# A nanobody interface with a viral thioredoxin-like protein

The target is a viral thioredoxin-like fold domain-containing protein.

Target sequence: MKLATASWCVNCTPVKKYIEKHKLNIELLDIDKDMDEARKAGVRSIPALILEGKVSHIGAEQIINYLEEK

Starting nanobody, numbered sequentially along the chain: QVQLQESGGGLVQAGGSLRLTCALSERNSGLAVLGWFRQPPGKEREFVASLNWKSGTAHYTDSVKGRFTISRDNAENTLYLQMNSLKTEDTAVYYCAAIVVIDTRLQRLRWYWGQGTQVTVSS

Predicted complex (target, then binder):
């Protein structure tokens, strides 16, 4: 499970804070560094949650709601 | 719309150098990340280097670290790839790519690609 994000991503901040607060084991996929992986996963917005190499959820609200249900 | 045009490719002997240029058609406030990709003969396109447009922070694939340098010219709206100590395995079509934020509220992204420039490294 990865979070597609960037240092310049304002809307990513709530998700990053949620992950940190709850100590979730979610790897960050930085689109600045990992451009090709982001392209292959179909990232077209950030933040985006990636499950099994593909975007599954987009936007902070949808992602946090998903993470809360786990 | 952002259009990307690569130039500077050619034939060079191993150990030599080339400088690739990517001209962007317009200055775009949503421009976030630029990169160089390459497609070696008979292989899939692979990542080479990226540059955060605003900060200037660069990332490189391991096989080019120390040999290639990605940079930009703010005044000319241009991305460069300086390729030193070239090897035959660097032979590929090199593509410029850009990620543009097209909706800052939703942080939607659009990918743009150039047409490619051929780099051939002979032994």
């Amino acid at each position: 499970m990865k979070l597609a994000t960037a240092s310049w991503c304002v809307n990513c901040t709530p998700v990053k804070k949620y992950i940190e607060k709850h100590k979730l084991n979610i790897e960050l996929l930085d689109i600045d560094k990992d451009m090709d992986e982001a392209r292959k996963a179909g990232v077209r917005s950030i933040p985006a949650l990636i499950l099994e190499g593909k975007v599954s959820h987009i936007g902070a609200e949808q992602i946090i709601n998903y993470l809360e249900e786990k | 719309q952002v259009q990307l045009q690569e130039s500077g490719g050619g034939l060079v002997q191993a150990g030599g150098s080339l400088r690739l240029t990517c001209a962007l058609s317009e200055r775009n406030s949503g421009l976030a990340v630029l990169g160089w990709f390459r497609q070696p003969p008979g292989k899939e396109r692979e990542f080479v280097a990226s540059l955060n447009w605003k900060s200037g922070t660069a990332h490189y694939t391991d096989s080019v670290k120390g040999r290639f340098t990605i940079s930009r010219d703010n005044a000319e709206n241009t991305l460069y790839l300086q390729m030193n100590s070239l090897k035959t395995e660097d032979t590929a079509v090199y593509y410029c790519a850009a990620i543009v934020v097209i909706d800052t509220r939703l942080q939607r992204l659009r990918w743009y690609w150039g047409q490619g420039t051929q780099v051939t490294v002979s032994s």

All structures and changes in binding described here are computed rather than measured.

## The loops facing target W8, D32 and M35

Trial 1 introduces V33→E/I99→E/V101→I, and binding is expected to fall sharply relative to the starting design, the first reference. Binder V33, in CDR1, lies against target D32 and M35, while CDR3 residues I99 and V101 meet M35 and W8, respectively. The variant cannot be placed reliably. Acidic groups beside an aspartate and a methionine are a plausible cause, though no substitution is isolated.

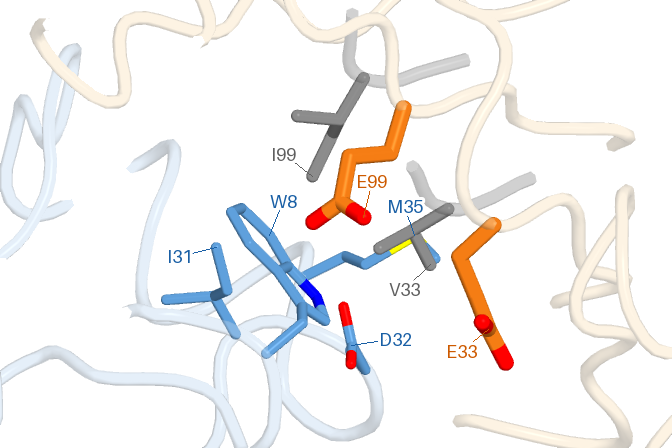
V33→E and I99→E near target W8, I31, D32 and M35, with old side chains gray, new ones orange and target residues blue. Each close-up shows one of several predicted models, with close polar atoms joined by dashes; a bond that most other predictions lack is treated as absent in the text.

Trial 2, N28→T/A32→K, is predicted to bind about as well as the reference. Binder position 28 makes no lasting contact with either side chain, and lysine at 32 touches target W8 as alanine does. Neither substitution is kept.

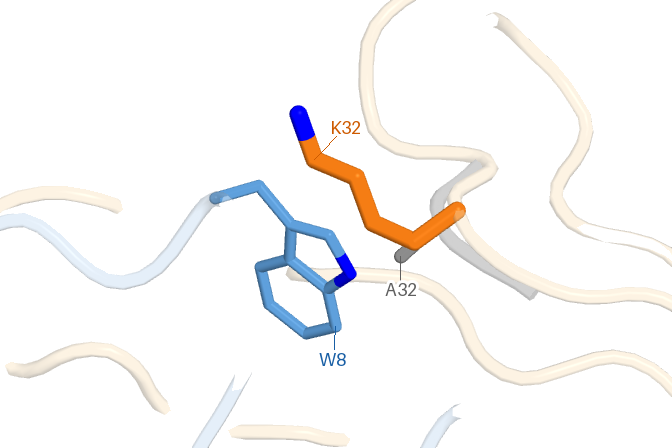
A32→K beside target W8.

Trial 3 examines V33→T/R105→K/Q107→M, and the computed result is a gain. Threonine resembles valine in shape but adds a hydroxyl, and binder T33 now hydrogen bonds to target D32. In CDR3, K105 preserves a backbone hydrogen bond to target N11, while M107 retains the glutamine's contacts with C9, N11 and I46. The new bond may explain the gain, but the substitutions are not separated. This variant becomes the reference.

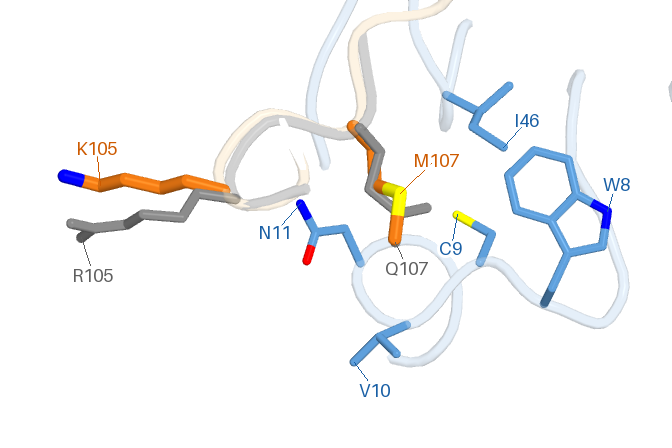
Q107→M and R105→K near target W8, C9, N11 and I46.

## CDR3 along the target's R44–I46 loop

In trial 4, T33→S/R108→K/L109→R is predicted to be strongly unfavorable. Binder R108 only grazes the target, but L109 rests against W8 and R44–I46 and pairs its backbone with R44. No dependable complex emerges. A positive charge in place of leucine, close to target R44, may be responsible, although the smaller side chain at 33 could contribute.

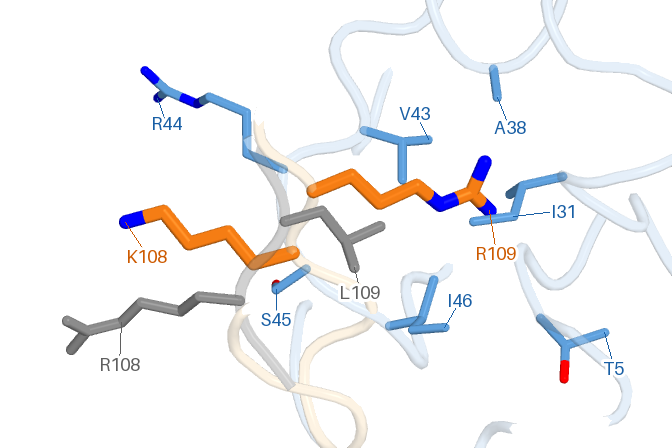
L109→R and R108→K laid onto the earlier pose, near target V43, R44, S45 and I46.

Trial 5, L109→Y, brings a probable impairment in modelled binding. The tyrosine keeps the backbone bond and reaches target I31 and V43, but leaves I46. Elsewhere, despite new contacts with target W8, binder T33 loses M35, F37 loses D36, and N52 loses its hydrogen bond to D32. The larger ring seems to fit at a cost to the rest of this interface, and the reference stands.

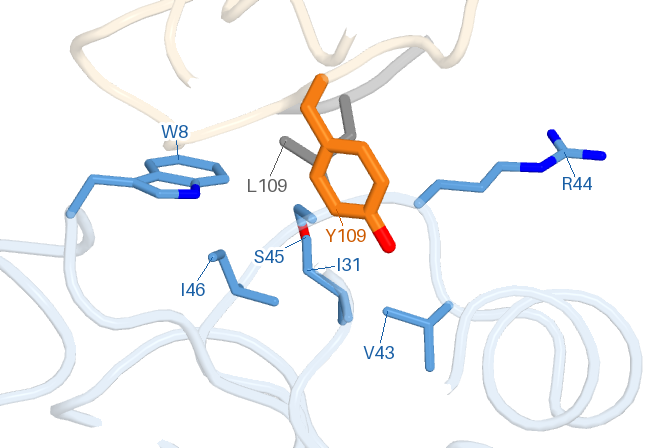
L109→Y among target W8, I31 and V43 through I46.

## The face meeting target D32 through R39

With S50→Y/W111→D in trial 6, binding is expected to increase. In CDR2, Y50 trades the serine's hydrogen bond to the target D32 backbone for side-chain contact with D32 and K33. Binder D111 gives up the tryptophan's contacts with M35, A38 and V43 and forms a salt bridge with R39. The framework also resettles: binder R45 pairs with target D36, and F37 and F47 meet K33. Better charge matching plausibly contributes, and both substitutions enter the reference.

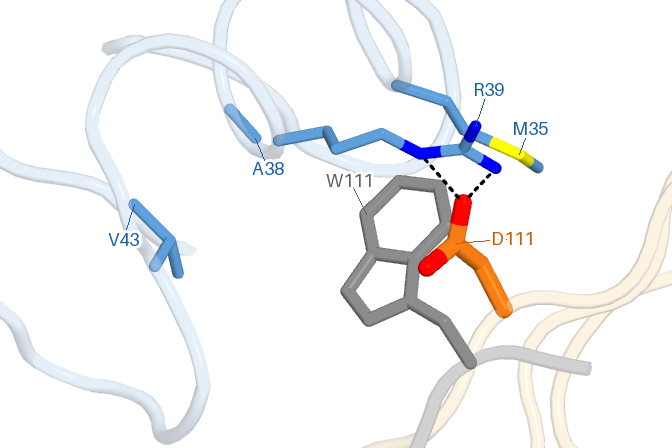
W111→D near target M35, A38, R39 and V43.

Trial 7 restores two starting residues with T33→V/Y50→S, and predicted binding is far weaker. Valine cannot make the threonine's hydrogen bonds, now to target W8 and D32, and serine scarcely reaches D32. The salt bridge from binder D111 to target R39 also disappears, suggesting that one or both positions help hold the whole pose.

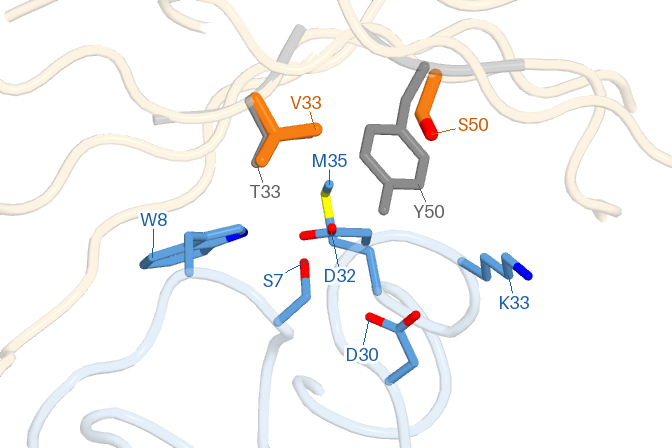
T33→V and Y50→S near target W8, D32, K33 and M35.

Trial 8 tests I99→M, for which the calculation gives a loss relative to the reference. Binder I99 touches target W8, I31 and M35, whereas methionine misses W8. Since both are nonpolar, the branched shape of isoleucine appears to matter.

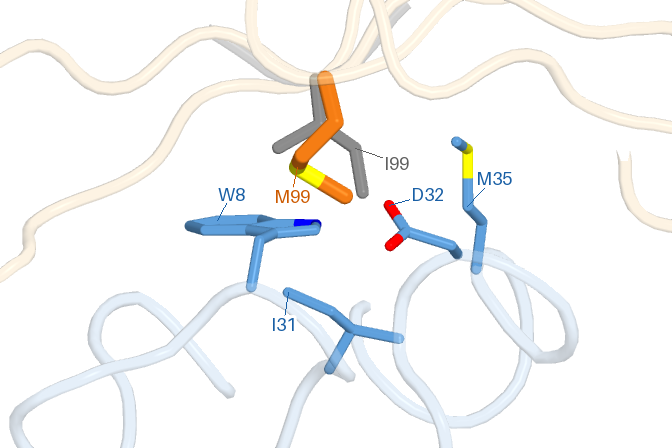
I99→M among target W8, I31, D32 and M35.

In trial 9, Y50→H/M107→S is unfavorable for predicted binding. The smaller histidine ring retains target D32 but loses K33. Binder S107 keeps the backbone bond with target I46 and gains a hydrogen bond to N11, yet no longer nestles against W8 and I46. The added bond apparently cannot repay the contact lost across the two positions.

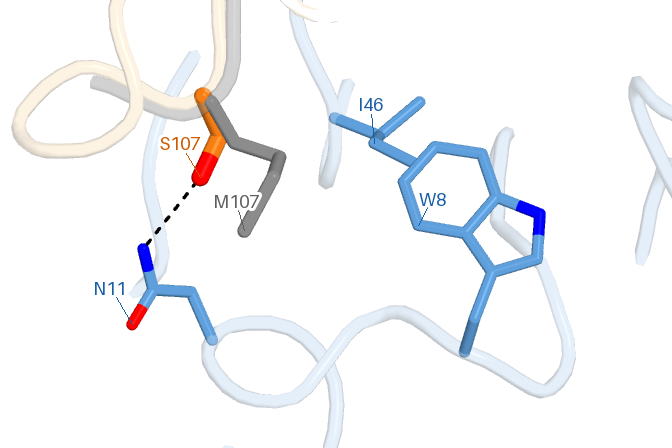
M107→S near target W8, N11 and I46.

## CDR3 between target W8 and R39

Trial 10, I99→D/R110→Y, probably impairs binding severely, according to the prediction. It removes a positive binder residue near target R44, which could relieve repulsion, but also puts a carboxylate where isoleucine meets W8, I31 and M35. No reliable placement is found. The cost of stripping water from that charge is the likelier explanation.

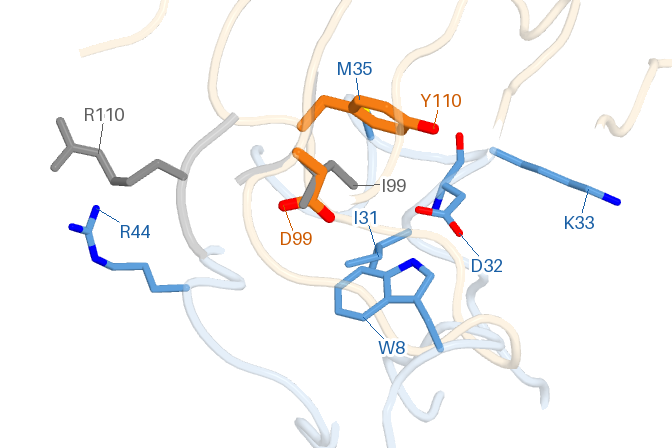
I99→D and R110→Y laid onto the earlier pose, near target W8, I31, M35 and R44.

Once trial 11 introduces I99→V/K105→E/L106→I, binding is expected to drop far below the reference. The shorter V99 keeps target M35 but loses W8 and I31. Binder E105 loses the backbone hydrogen bond to target N11, while position 106 remains peripheral. Either loss could matter.

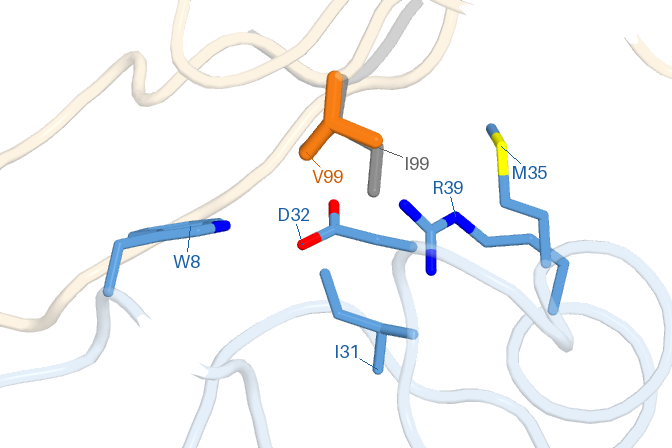
I99→V near target W8, I31, D32 and M35.

With D111→N in trial 12, the nanobody is predicted to bind much worse. Asparagine is close to aspartate in size but neutral, so it cannot form the salt bridge with target R39, and the pose becomes uncertain. This lone substitution suggests that the present arrangement depends on the charge.

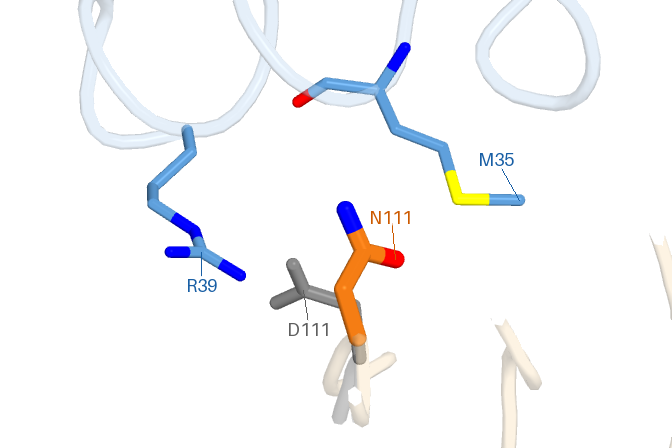
D111→N laid onto the earlier pose, near target M35 and R39.

Trial 13 examines I99→V/L109→K, and the computed outcome is a large loss. The reference's I99 and L109 both touch target W8, with L109 also meeting I46. The variant has no well-defined position on the target. Shortening one nonpolar side chain and charging the other near target R44 could each be harmful.

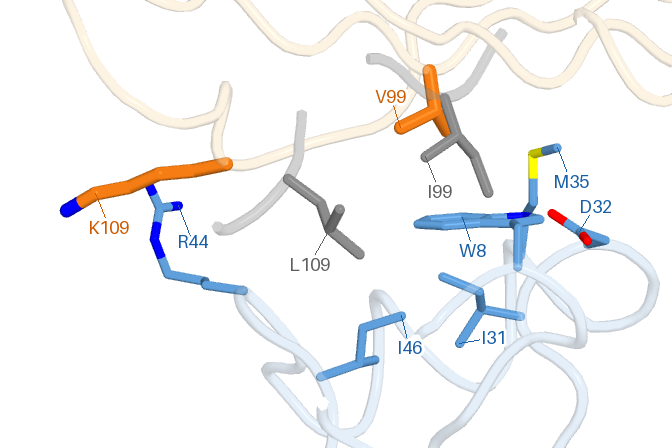
L109→K and I99→V laid onto the earlier pose, near target W8, I31, R44 and I46.

## Binder position 109 and the interface rim

In trial 14, L109→Y is predicted to be favorable. Tyrosine exchanges the leucine's contacts with target W8 and I46 for I31, V43, R44 and S45, keeping the backbone bond, and binder M107 regains C9 and N11. The reference differs from that of trial 5 only by S50→Y/W111→D, so this pair evidently changes the substitution's effect, perhaps because removing tryptophan leaves room near target V43. Y109 is carried forward.

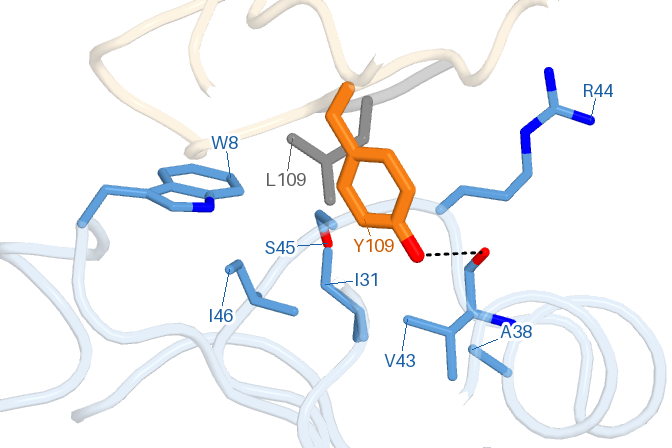
L109→Y near target I31, V43, R44, S45 and I46.

Trial 15, Y109→I, probably makes little difference to modelled binding. Isoleucine keeps target I31 and the backbone bond to R44, but loses the ring's other contacts, and binder M107 loses W8 and C9. These contacts do not explain the unchanged result. Tyrosine stays in the reference.

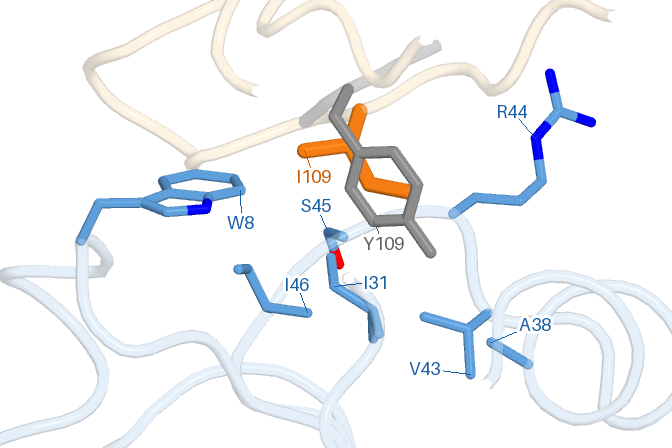
Y109→I near target I31, V43, R44 and S45.

With A32→V in trial 16, binding is expected to stay level. Valine touches target W8 just as alanine does, and the extra bulk brings no new partner. Alanine is retained.

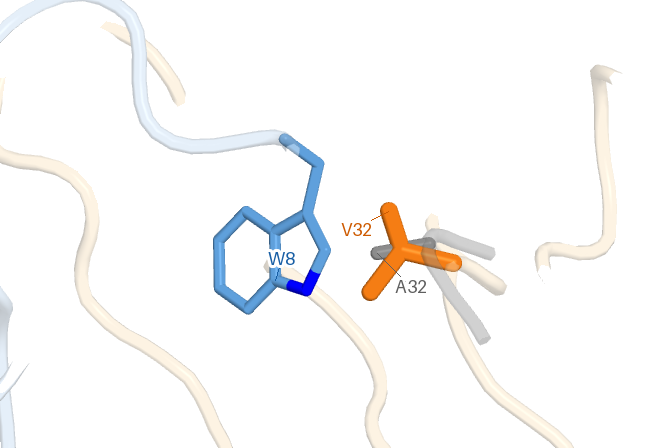
A32→V beside target W8.

Trial 17 introduces N52→D/I99→K/L106→I, and predicted binding is far worse. Binder N52 and L106 only skim the target, whereas I99 sits against W8, I31, D32 and M35. No convincing complex is obtained. Lysine in this largely nonpolar site is the main suspect, though the new acid at 52 may contribute.

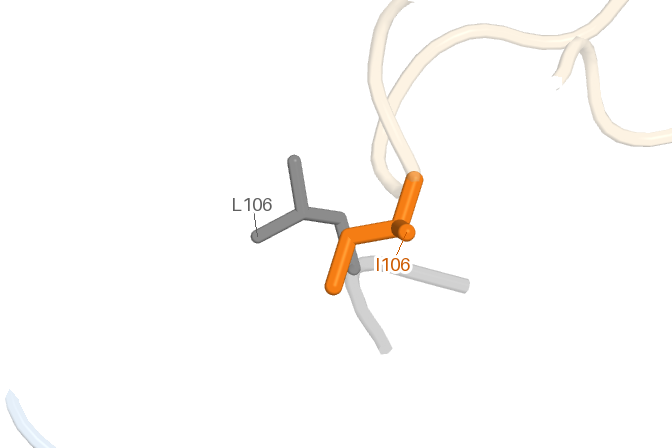
L106→I laid onto the earlier pose, with no target residue close enough to be drawn.

## What the target asks of a binder

The best design is that of trial 14, carrying V33→T/S50→Y/R105→K/Q107→M/L109→Y/W111→D. It is predicted to bind far better than the starting nanobody, with a confidently modelled interface.

Final sequence: QVQLQESGGGLVQAGGSLRLTCALSERNSGLATLGWFRQPPGKEREFVAYLNWKSGTAHYTDSVKGRFTISRDNAENTLYLQMNSLKTEDTAVYYCAAIVVIDTKLMRYRDYWGQGTQVTVSS

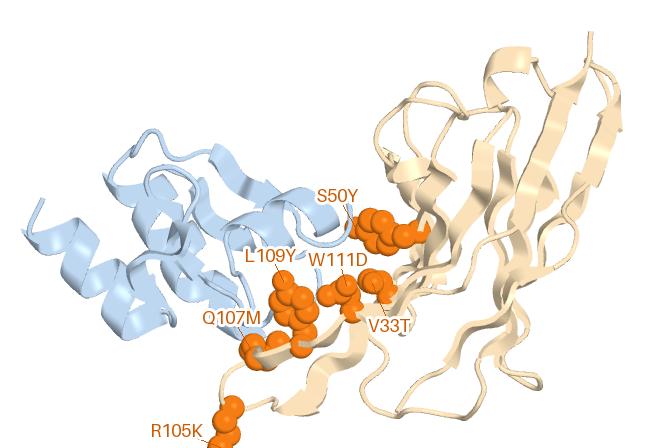
The final complex, with the target pale blue, the binder pale orange and side chains that differ from the start as orange spheres.

The predictions favor a nonpolar center, with binder I99 against target W8, I31 and M35, supported by V101 and M107 at W8. Even methionine at 99 fares worse, as does every combination containing valine or a charged residue there.

Around this center, they favor an acid at binder 111 opposite target R39, with framework R45 facing D36. Threonine at 33 to hydrogen bond with target D32, and tyrosine at 50 to cover D32 and K33, are also preferred, though each is tested only alongside other substitutions.

Along CDR3, the preferred designs keep backbone hydrogen bonds from binder 105, 107 and 109 to target N11, I46 and R44, respectively. Position 109 suits tyrosine or isoleucine once Y50 and D111 are present. Position 32 tolerates alanine, valine or lysine without predicted benefit.

The changes to avoid, on these predictions, are charge or altered shape at 99, neutralizing D111, shrinking Y50 together with changes at 33 or 107, and probably a positive charge at 109.